Q: The target is dynein light chain, with the sequence MGENKAEIKDTDMTDEMQKQAVQCALQALEQHSPECNVAANIKREFDRRYSPTWHCVVGRNFSSCVTHETNHFIFAYLGHVALLLFKSS

The starting minibinder is SKKKKKRRFFSTDELTEEEIERIRKSVLEELGVDDEDVDINIMLSGDDNVIKVRLHYNDGSVSRFVATYKKDDDDDKVVFRIKFKKAKKKR

A model of the two together, with the target as the first chain:
Amino acid sequence: MGENKAEIKDTDMTDEMQKQAVQCALQALEQHSPECNVAANIKREFDRRYSPTWHCVVGRNFSSCVTHETNHFIFAYLGHVALLLFKSS
Amino acid sequence: SKKKKKRRFFSTDELTEEEIERIRKSVLEELGVDDEDVDINIMLSGDDNVIKVRLHYNDGSVSRFVATYKKDDDDDKVVFRIKFKKAKKKR
Repeated sequence: MGENKAEIKDTDMTDEMQKQAVQCALQALEQHSPECNVAANIKREFDRRYSPTWHCVVGRNFSSCVTHETNHFIFAYLGHVALLLFKSS
Repeated sequence: SKKKKKRRFFSTDELTEEEIERIRKSVLEELGVDDEDVDINIMLSGDDNVIKVRLHYNDGSVSRFVATYKKDDDDDKVVFRIKFKKAKKKR
């Protein structure tokens, strides 16, 4: 269901926000390199669409412990890279 | 209005939630900060063993720290050694 390459591993976002996160991330992956630029693009779009402050990590080898606002978190794999996107303010 | 917050643990590699929790506690102890006074966000990069730490305090202030870590297998348990960069900071 949804995107070709997306595997949502954990989220508390609404279904609509999840779709926007995946679509935004897949689009950013097509248009930007390296992965830090991808993450920056996703963060900027989410700050614009859903108000600051969003944090985004895109990468293949990381671990994290975060505190996020309820309903504003997603962790997903997009092919071979992982996406962590959350709001913390 | 009040906003609810949740703590979550994520790993693309073999670190367990228990191991990440040990790192979180070690960071708070090293910085001398009570868990209840701050929202701590930690990102560990497995490529260079760097820890980036962000502390969000109840008054709205934010502190940022960078550290390195080593993972040791000592007597069949995993131990994380964390060293903050006081004398030299990488950018």

A: All structures and binding effects here are computed, not measured.

Q: Binder F10, in the first strand, pairs its backbone with target S64 and rests against F73, F75 and L84. Binder K89 has no stable contact. Which way does F10V/K89P shift predicted affinity?

A: Sharply upward, so this variant becomes the reference. V10 keeps the backbone bond and touches target S64, F73 and F75, while P89 stays clear. Valine favors strands and may fit this hydrophobic patch better, though neither edit is tested alone.

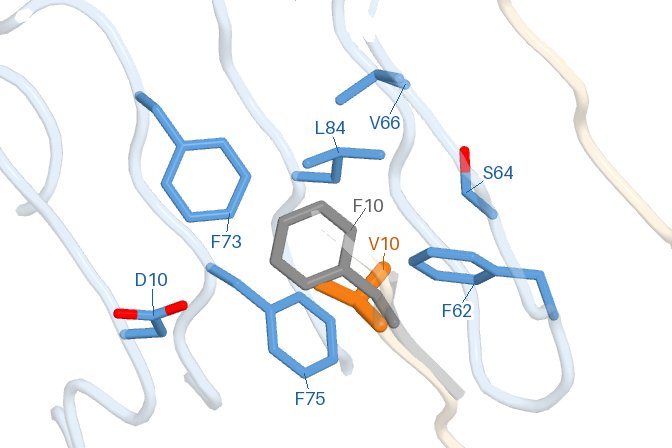
F10V beside target S64, F73, F75 and L84, with the old side chain gray, the new one orange and target residues blue. Dashes in these pictures mark polar contacts in a single prediction; the description keeps to bonds found in a majority of the models.

Q: Binder K5 touches target T67, K6 pairs with H68, and V10 sits against F73 and F75. How does K5H/K6Y/V10A compare with the reference?

A: It falls far short in predicted affinity. H5 takes over the pairing with target H68, Y6 lies on C65, and A10 only grazes S63 and S64. The strand appears to slip, perhaps partly because alanine is too small to anchor it.

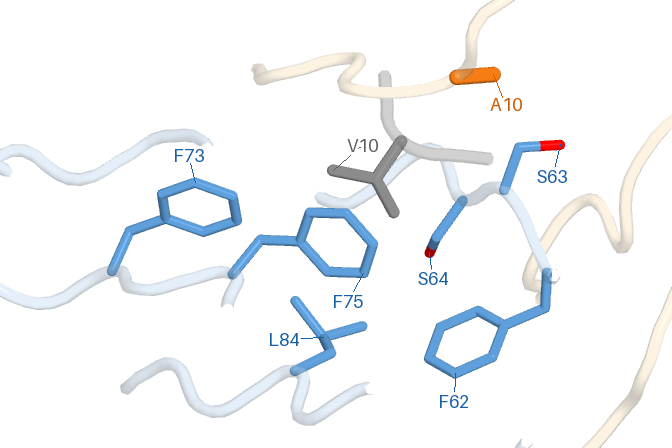
V10A near target S63, S64, F73 and F75.

Q: Is K5R alone, at that contact with target T67, expected to increase affinity?

A: No; little change is expected, and K5 stays. R5 touches target T67 and H68, so either long, positive side chain seems acceptable.

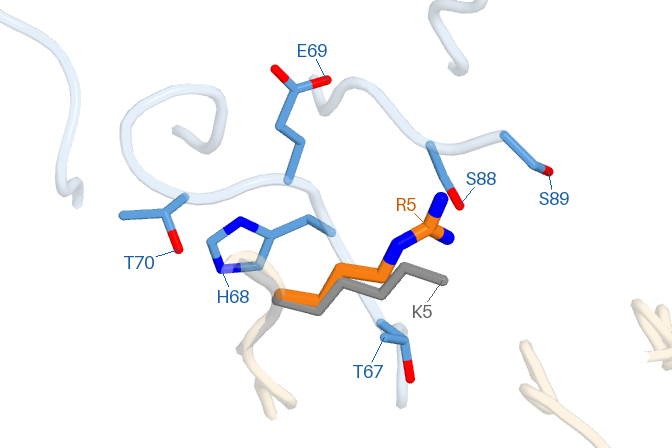
K5R near target T67 and H68.

Q: Binder V10 meets the target's aromatic patch, G46 pairs with target N61, and H56 touches target S89. Rate V10F/G46H/H56Y: helps, hurts or neutral?

A: It is predicted to hurt badly. F10 contacts target F62, S64, F75 and L84, and Y56 moves to H55. H46 trades the backbone pairing for a hydrogen bond to target S63. That lost pairing or the bulkier F10 could be responsible.

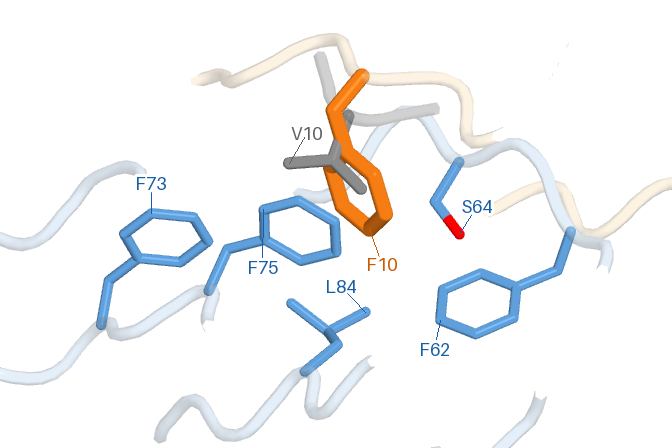
V10F among target F62, S64, F75 and L84.

Q: Binder D47, in a loop, hydrogen-bonds to target N61. In which direction does D47H move affinity?

A: Steeply downward, in the prediction. H47 hardly reaches target N61. Despite added contacts from binder I42 and M43, the short aspartate's hydrogen bond seems hard to replace.

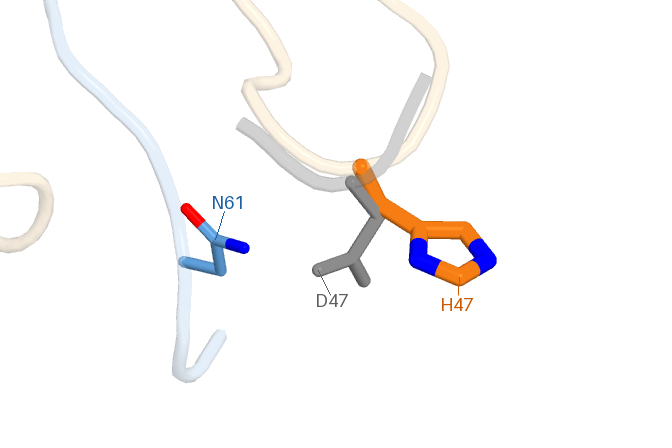
D47H beside target N61.

Q: Binder R7 rests on target C65. R8 forms salt bridges with target D10 and D12, pairs with V66 and contacts H68 and F73. Binder R54 grazes target H55. Where does R7I/R8S/R54E stand against the reference?

A: It matches it closely in predicted affinity and is not kept. S8 loses the salt bridges but still bonds to target V66 and H68 and touches F73. I7 and E54 make only faint contact. New contacts from binder I40 to target T67 and binder M43 to target V57 may compensate.

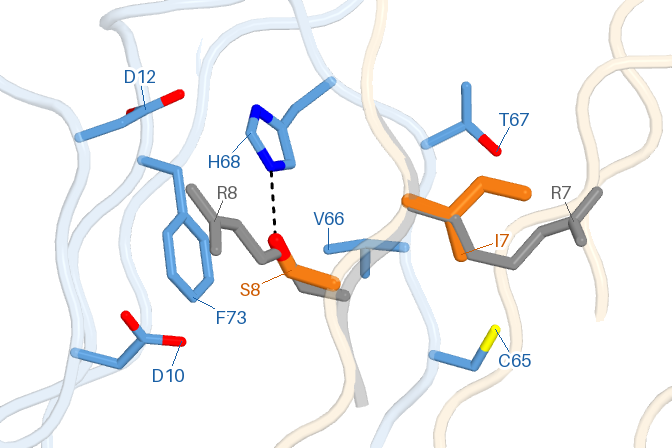
R8S and R7I near target D10, D12, C65, V66 and H68.

Q: Binder S11 hydrogen-bonds to target S63, the helix residue R24 touches target C65, and G46 pairs with target N61. Should S11W/R24I/G46Y raise affinity?

A: No; a large decrease is expected. No reliable bound arrangement emerges, so new contacts cannot be described. Large rings replacing serine and glycine may crowd the paired strands.

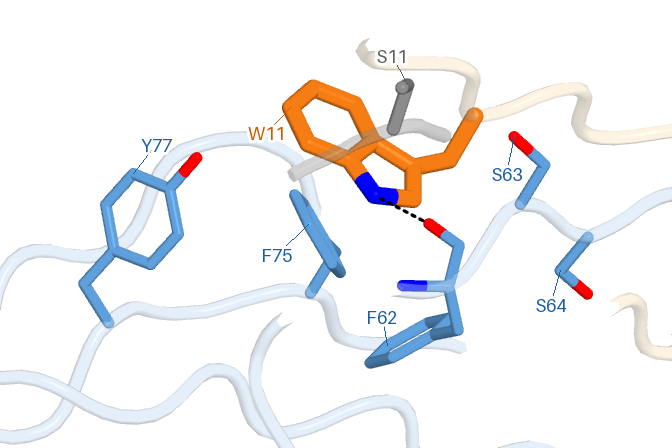
S11W near target F62, S63 and S64.

Q: Binder I20, in the helix, lies against target S63. Does I20L help, hurt or do neither?

A: It is predicted to help, and it joins the reference. L20 only brushes target S63 and S64, while binder T12 gains contact with target R60. The contacts hardly explain the gain; leucine's greater preference for helices might contribute.

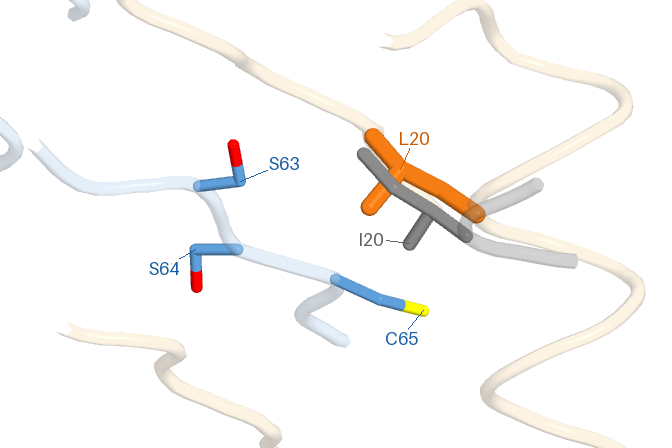
I20L near target S63, S64 and C65.

Q: Binder R8 still forms salt bridges with target D10 and D12. Which way does R8S alone shift affinity?

A: Affinity likely drops a long way, and the binder has no dependable placement. The salt bridges may help locate the strand. Yet serine was tolerated alongside R7I/R54E, before I20L, so its cost apparently depends on the surrounding sequence.

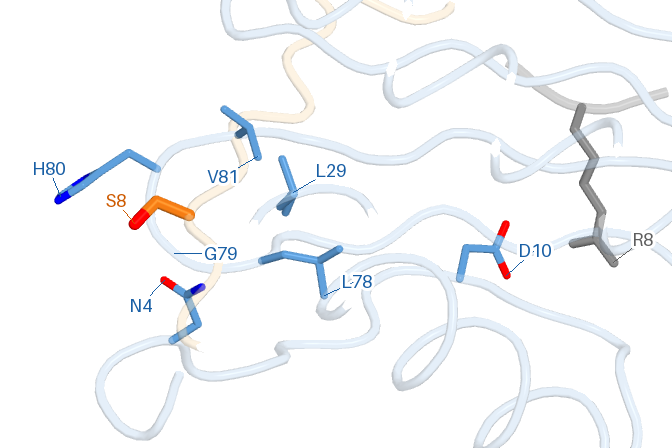
R8S laid onto the earlier design's pose, with target N4, D10, L29 and H80 drawn.

Q: Binder L20 brushes target S63 and S64. N41, in the second strand, touches target V66 and F86 and bonds to the T67 backbone. Binder H56 touches target S89. How does L20N/N41R/H56N compare?

A: Its predicted affinity is far below the reference. N20 and N56 have no lasting contact, R41 merely grazes target K9, and binder F9 and R24 leave target C65. Arginine may be too long for the site at 41, and asparagine may weaken the helix.

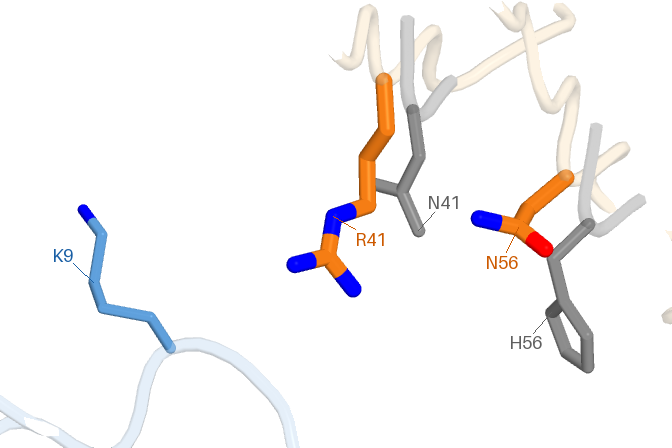
N41R and H56N near target K9, with the old binder laid onto the new pose.

Q: Binder K3 forms a salt bridge with target E69, and binder D39 lies against target T67. Is K3A/D39R expected to strengthen binding?

A: No; much weaker binding is expected. A3 touches target E69 but cannot pair with its charge. R39 bonds to target S89, which binder H56 no longer touches. Either the lost salt bridge or the charge reversal could be costly.

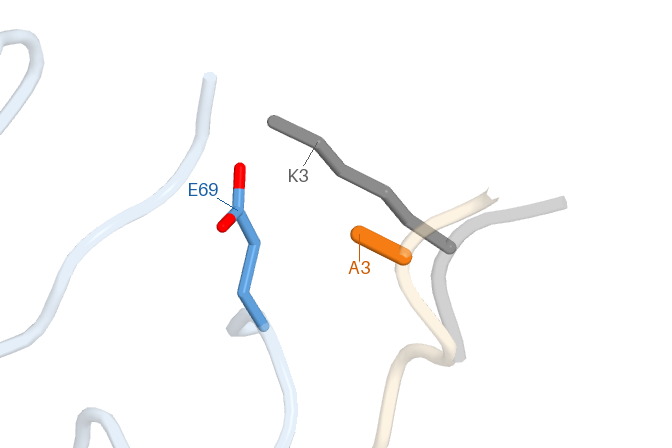
K3A beside target E69.

Q: Binder K3 pairs with target E69, F9 rests on target C65, and L44 lies on target S63, sharing a backbone bond. How would you rate K3R/F9L/L44E?

A: It hurts greatly, by prediction. R3 keeps the salt bridge, though near the target's positive K87, and L9 still touches C65. E44 loses its hold, and binder R24, D39 and N41 shed contacts too. A charge at 44 may loosen the second strand.

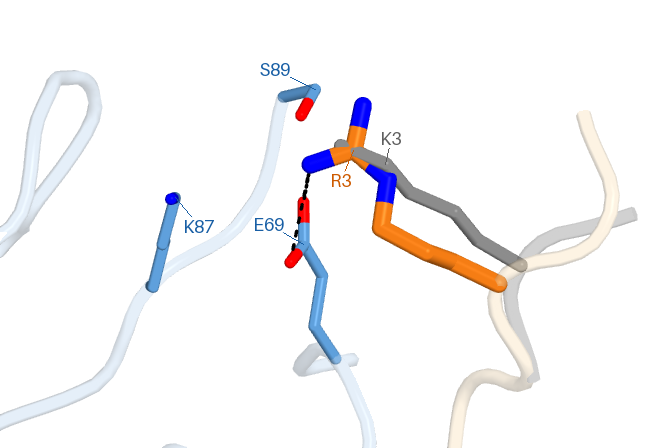
K3R near target E69 and K87.

Q: Binder S11 hydrogen-bonds to target S63, and binder S45 skims target N61. What direction do you predict for S11D/S45A?

A: Affinity likely falls sharply, and the modelled placement is too uncertain to read. Position 11 may need a small, uncharged side chain, though both variants altering it carry other edits.

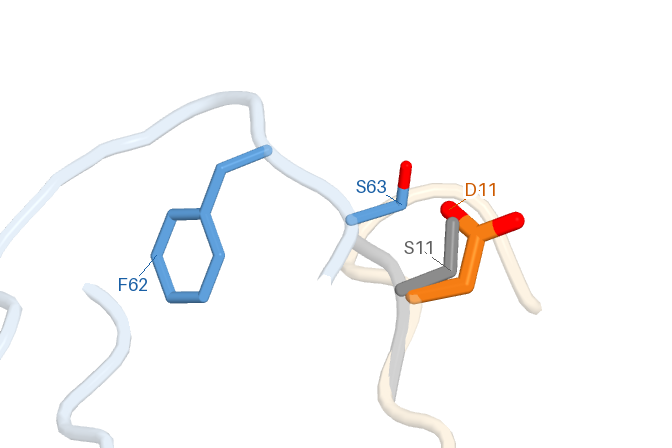
S11D beside target F62 and S63.

Q: Binder R8 bridges to target D10 and D12, while binder T12 touches target R60 and bonds to the F62 backbone. How does R8Y/T12G fare against the reference?

A: It is predicted to bind far less well. Y8 lies on target C65, G12 barely reaches N61, and binder V10 and S11 lose contacts. Removing both anchors probably lets the strand shift.

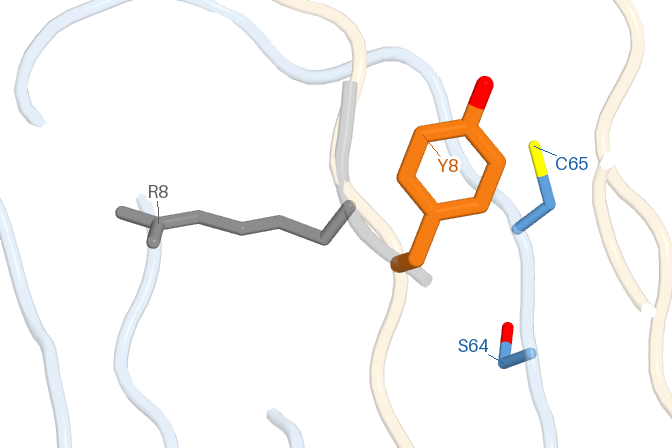
R8Y near target S64 and C65, with the old binder laid onto the new pose.

Q: Binder F9 rests on target C65, while binder D13 and L20 lightly touch the region around target S63. Is an increase in affinity expected from F9L/D13V/L20I?

A: No; a large decrease is expected, with no trustworthy bound structure. Undoing the favorable I20L probably contributes, but the other edits cannot be excluded.

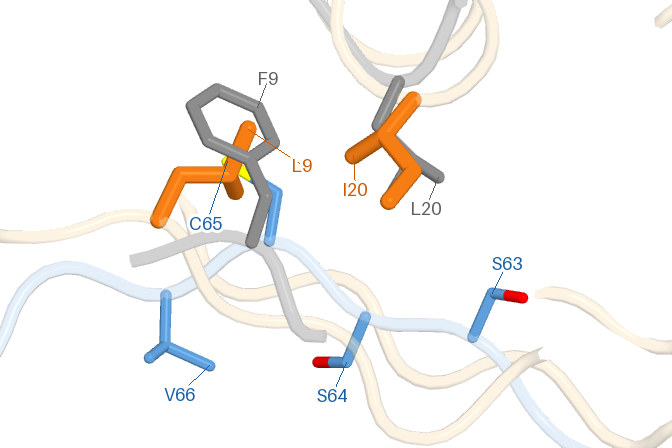
F9L and L20I laid onto the earlier design's pose, near target S63, S64, C65 and V66.

Q: Binder L15 grazes target S63, N41 contacts target V66, T67 and F86, and S45 skims target N61. Rate L15Y/N41D/S45D.

A: It is predicted to help and becomes the reference. Y15 settles against target S63, D41 preserves the asparagine's contacts, and D45 still skims N61. Binder R54 gains a hydrogen bond to target H55, while binder H56 leaves target S89. Tyrosine's reach may improve packing, but the edits share the credit.

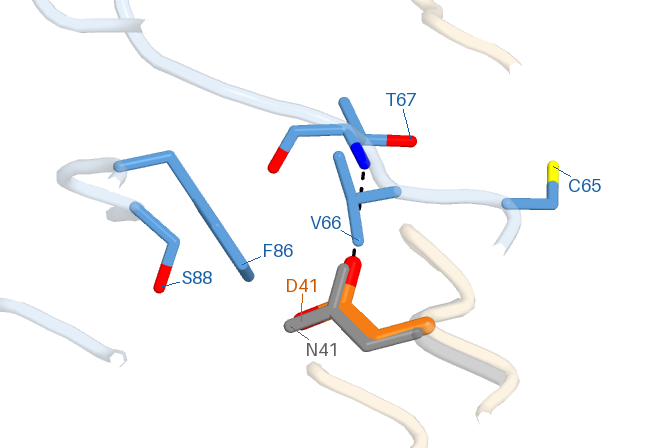
N41D beside target V66, T67 and F86.

Q: Which design is best overall?

A: That one, with predicted affinity far above the start and a confidently modelled interface. It carries F10V/L15Y/I20L/N41D/S45D/K89P, and its sequence is SKKKKKRRFVSTDEYTEEELERIRKSVLEELGVDDEDVDIDIMLDGDDNVIKVRLHYNDGSVSRFVATYKKDDDDDKVVFRIKFKKAKPKR

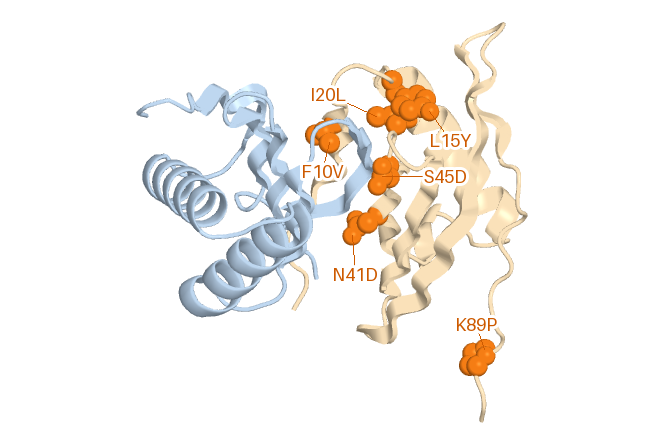
The final complex, with the target pale blue, the binder pale orange and side chains that differ from the start as orange spheres.

Q: What does this target want from a binder?

A: The predictions favor two binder strands making backbone bonds along the target stretch from N61 to T70. In and around the first, they favor a positive residue at 3 for target E69, arginine at 8 for target D10 and D12, and valine at 10 against target F73 and F75. Small polar S11 and T12 bond to target S63 and F62.

Along the second strand and its loop, they favor a short asparagine or aspartate at 41, leucine at 44, glycine at 46 and aspartate at 47 for target N61. Binder Y15 and L20 add packing at target S63.

They disfavor histidine at 47 and, without accompanying changes, serine at 8. Less certainly, since these edits came in groups, they argue against alanine or phenylalanine at 10, bulk or charge at 11, rings at 46, arginine at 39 or 41, and glutamate at 44.